# Mutating a nanobody against a bacterial DUF1579 protein

The target is a bacterial DUF1579 domain-containing protein: MITLLFTTSLVQASQTPACNTEQHRAFDFWLGNWQVFKADGSLAGSNRISLAQNGCVLTEQYRTPGGFNGQSLNMFDSNRGLWHQTWVDNSGSLLLLEGNIVDNDMLLSGAITTAEGEVQQQRIRWTPNQDGSIRQHWQAQMADGNWVTLFDGLYKKVADHNKEGN

The starting binder is a nanobody: QVQLVESGGGLVQPGGSLRLSCAASGFLFIMYSMNWYRQVPGQGLEWVTSISTSGITKYADSVKGRFTVSRDNPKSTVSLQMNSLKPEDTGVYYCMAELEAYGENKHWGQGTQVTVSS

Residues are numbered sequentially along each chain, not by an antibody scheme. Every structure and outcome here is computed, and none is measured.

In CDR1, the backbone of G26 hydrogen-bonds to target E116 and Q120, while L28, I30 and M31 rest against target I112, S93 and W138, respectively. CDR3, from L99 to N105, covers a largely hydrophobic strand surface that includes target Y62, F68, W138, L150 and F151. Each round mutates the running best, initially this design.

## Round 1: T53W

It would seem that T53W leaves predicted affinity much lower. In CDR2, T53 only grazes target F68 and S91. The variant has no reliable pose, so crowding by the bulky indole is only a possible explanation.

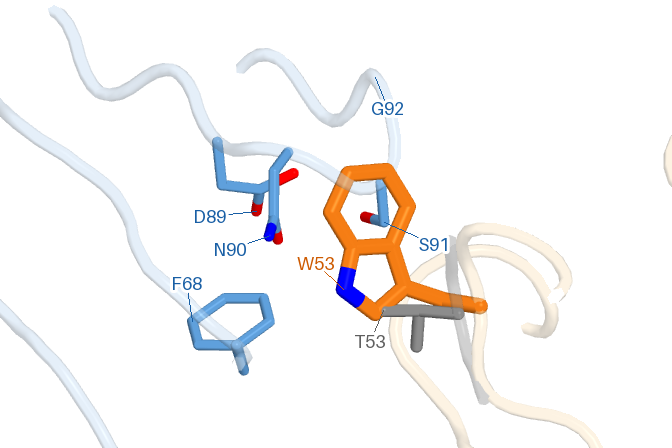
T53W overlaid on the earlier pose near target F68 and S91, with the old side chain gray, the new one orange and target residues blue. These views use one predicted model apiece and draw its polar contacts as dashes; the text counts only contacts that most of the models share.

## Round 2: Y102N

Y102N makes predicted binding far weaker. The binder's tyrosine lies against three target aromatics, Y62, W138 and F151. A small polar asparagine probably cannot replace that broad ring contact, and the variant cannot be placed with confidence.

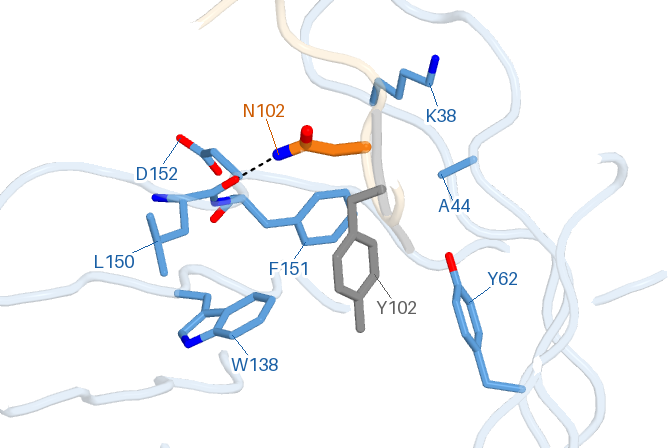
Y102N with target Y62, W138 and F151.

## Round 3: G103S

For the binder carrying G103S, the modelled association is strongly disfavored relative to the running best. This CDR3 glycine merely brushes target K38, and the serine variant has no dependable pose. So light a contact does not explain the loss.

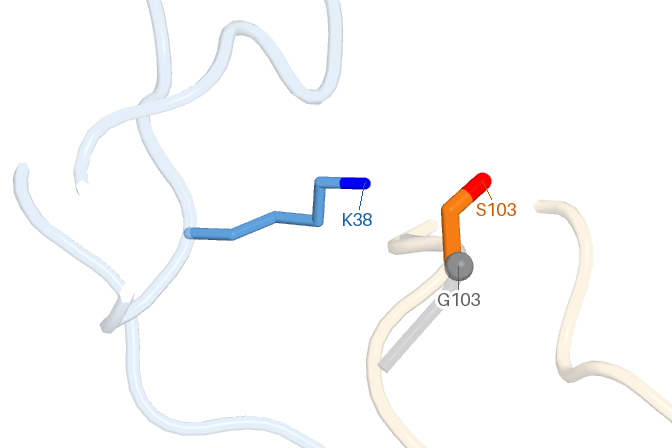
G103S beside target K38.

## Round 4: I30H/T53I/E100Y

Variant I30H/T53I/E100Y is predicted to be sharply affinity-lowering. It replaces the binder's I30, which packs against target S93, the lightly engaged T53, and E100, which leans on target F68. With three mutations and an uncertain pose, none can be singled out.

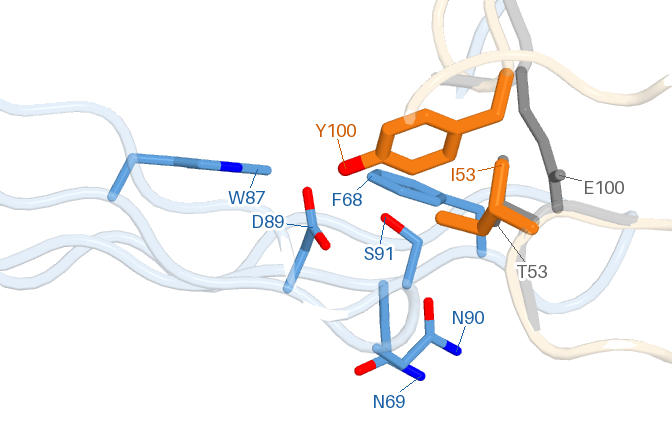
E100Y and T53I overlaid on the earlier pose near target F68, W87 and S91.

## Round 5: G26S/Y102N/E104K

Consider G26S/Y102N/E104K, which is predicted to hurt binding badly. No trustworthy pose emerges. Y102N was damaging alone and may suffice here. The other mutations alter the binder's hydrogen-bonding G26 and put a positive charge where E104 met target K38, but their effects cannot be separated.

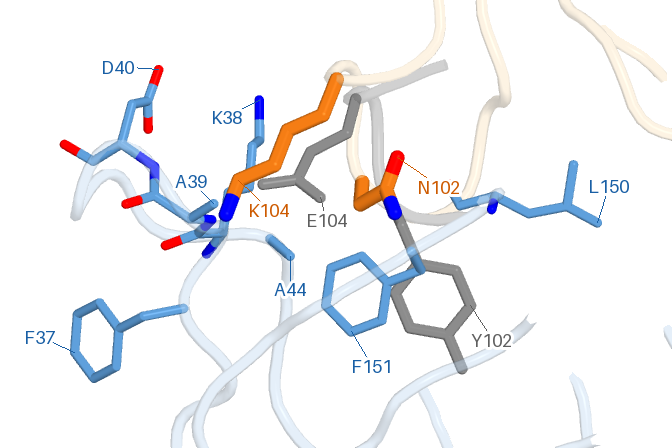
Y102N and E104K overlaid on the earlier pose near target K38, A39 and F151.

## Round 6: G26S/L28K/A101G

The G26S/L28K/A101G variant is expected to bind far less strongly than the running best. Besides altering G26, it places a charge where L28 met hydrophobic target I112 and removes the A101 methyl group near target F68. Any of these might contribute, and the pose is unresolved.

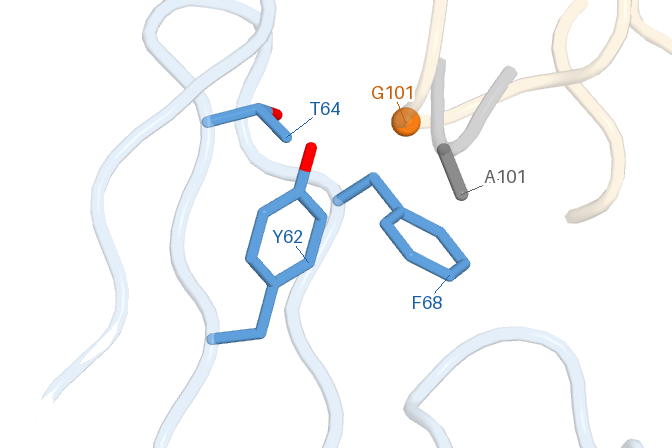
A101G with target Y62, T64 and F68.

## Round 7: L28Y

It would seem that L28Y leaves predicted affinity higher. Leucine packed only against target I112. Tyrosine keeps that contact, adds target S93 and L95, and hydrogen-bonds to the backbone of target L94. A ring with a polar tip appears to suit this mix of nonpolar side chains and accessible backbone. L28Y is carried forward.

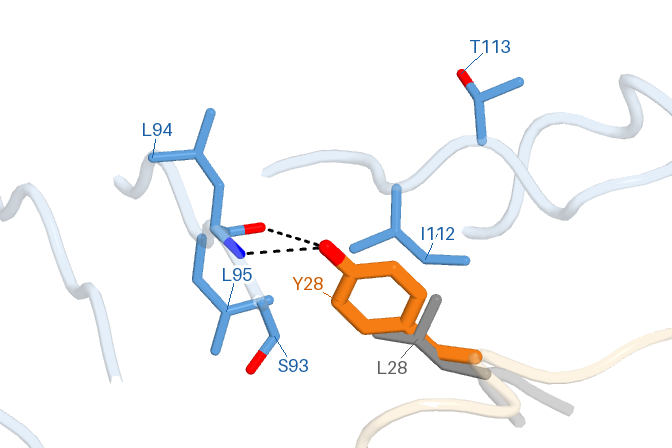
L28Y with target S93, L94, L95 and I112.

## Round 8: G26L

G26L makes predicted binding much weaker. Glycine's backbone bonded to target E116 and Q120, whereas the leucine variant has no credible pose. Since both G26S combinations also fared poorly, this spot may need glycine's small size or backbone freedom.

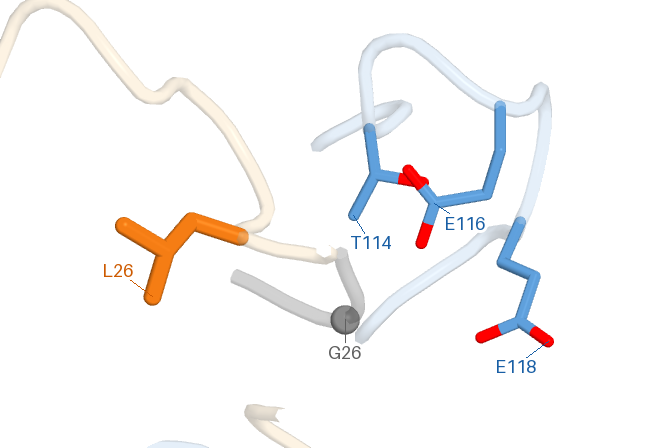
G26L overlaid on the earlier pose near target T114, E116 and E118.

## Round 9: L99I

For the binder carrying L99I, the modelled association is disfavored relative to the running best. Both side chains pack against target W138 and L150, so the contacts do not explain the difference. Isoleucine branches closer to the backbone and may fit less comfortably.

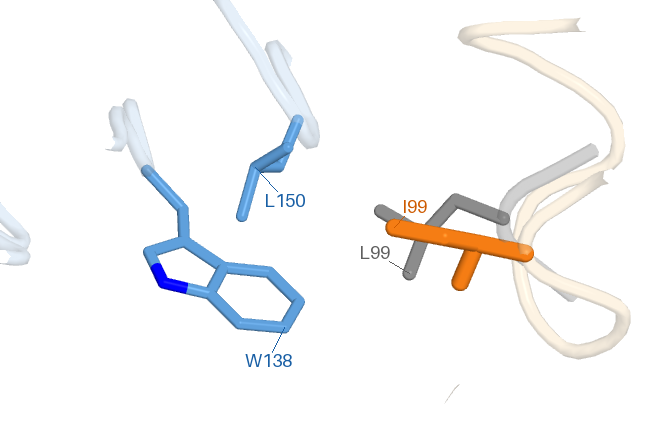
L99I against target W138 and L150.

## Round 10: M31Q/S54G/G103Q

Variant M31Q/S54G/G103Q is predicted to be strongly affinity-enhancing. The binder's M31 packed against target S93 and W138; glutamine gives up W138 but adds a hydrogen bond to S93. Where G103 hardly reached target K38, Q103 bonds to the backbone of target A44. Binder N105 also gains a bond to the backbone of target T149, while position 54 makes no lasting contact before or after.

The long amide side chains plausibly reach polar partners beside the hydrophobic surface, though no mutation earns the credit alone. All three are carried forward.

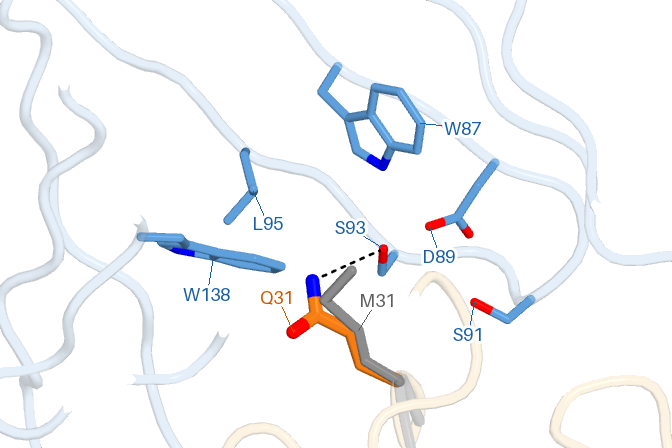
M31Q with target S91, S93 and W138.

## Round 11: Y28L/Q31M/Q103G

Consider Y28L/Q31M/Q103G, which is predicted to hurt binding greatly. These reversions leave only S54G, and the pose shifts. L28 moves to target A140 and M142, and M31 to target I112, Q122 and W138. The hydrogen bonds from the three replaced residues disappear, as do those of binder G26. New contacts from binder I30 and S52 apparently cannot compensate, and S54G alone does not sustain the gains.

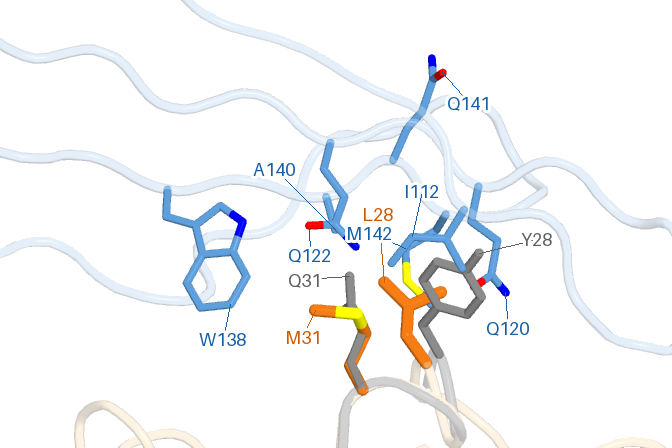
Y28L and Q31M, with the old binder overlaid on the new pose, near target I112, Q122, W138, A140 and M142.

## Round 12: L99Y

The L99Y variant is expected to bind much less strongly than the running best, and its pose is uncertain. Leucine sat against target W138 and L150, where a tyrosine ring may be too large. Together with L99I, this suggests that shape matters here as well as hydrophobicity.

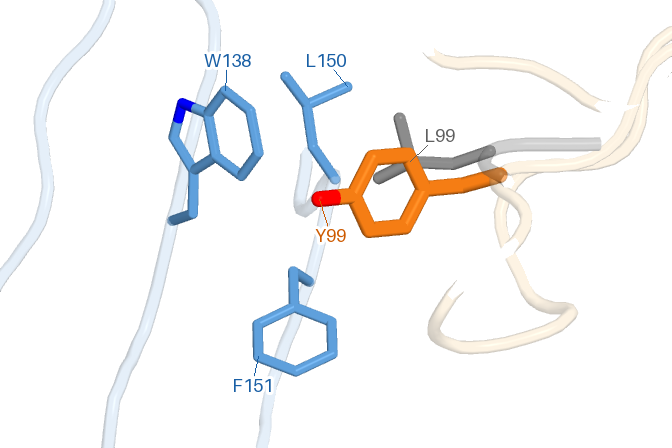
L99Y near target W138, L150 and F151.

## Round 13: Y28R

It would seem that Y28R leaves predicted affinity lower. Arginine preserves the bond to the target L94 backbone and the contact with target I112, but both it and binder Q31 lose packing against target S93. The flat ring therefore seems to supply something beyond a hydrogen bond.

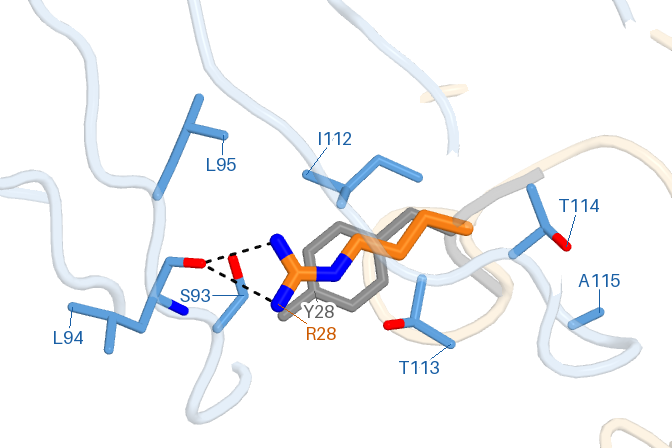
Y28R with target S93, L94 and I112.

## Round 14: Y28F/Q31R/E104D

Y28F/Q31R/E104D makes predicted binding far weaker. It removes the binder's Y28 hydroxyl near target L94, puts a charge in place of the amide that bonded to target S93, and shortens the side chain lying against target K38 and F151. Without a reliable pose, the loss cannot be apportioned.

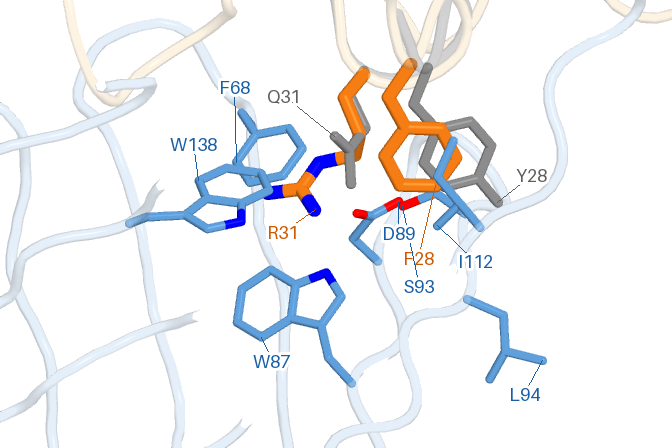
Q31R and Y28F near target S93, L94, I112 and W138.

## Round 15: Y32M

For the binder carrying Y32M, the modelled association is strongly disfavored relative to the running best. Y32 only skims target L150, and methionine makes no persistent contact. Neighboring Q31, however, loses both its hydrogen bond and its packing with target S93, suggesting that the ring helps position CDR1.

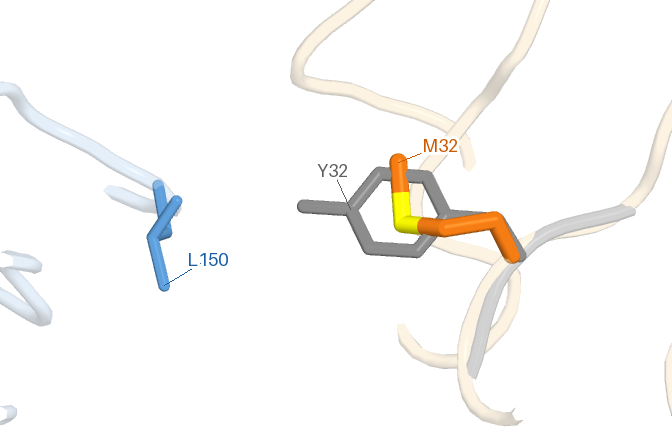
Y32M near target L150.

## The resulting design

The overall best comes from round 10 and carries L28Y/M31Q/S54G/G103Q: QVQLVESGGGLVQPGGSLRLSCAASGFYFIQYSMNWYRQVPGQGLEWVTSISTGGITKYADSVKGRFTVSRDNPKSTVSLQMNSLKPEDTGVYYCMAELEAYQENKHWGQGTQVTVSS

It has a confidently modelled interface and is predicted to bind far better than the starting design.

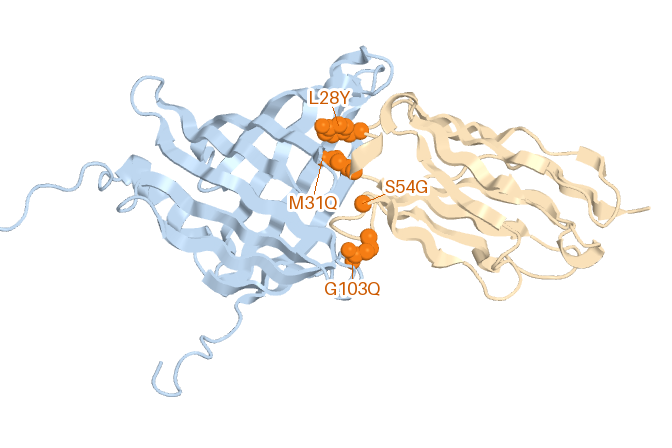
The final complex, with the target pale blue, the binder pale orange and the side chains that differ from the start as orange spheres.

## What the target wants

The predictions favor a hydrophobic center in CDR3, with leucine at binder position 99 against target W138 and L150, and tyrosine at 102 among target Y62, W138 and F151. In CDR1, they favor glycine at 26 for backbone bonding, tyrosine at 28 for both packing and a hydrogen bond, and a supporting tyrosine at 32. Glutamines at 31 and 103, supported only in combination, reach target S93 and the A44 backbone.

The predictions argue against leucine at 26, arginine at 28, isoleucine or tyrosine at 99, and asparagine at 102. Lightly engaged positions also need care, since tryptophan at 53, serine at 103 and methionine at 32 each bring a large predicted loss.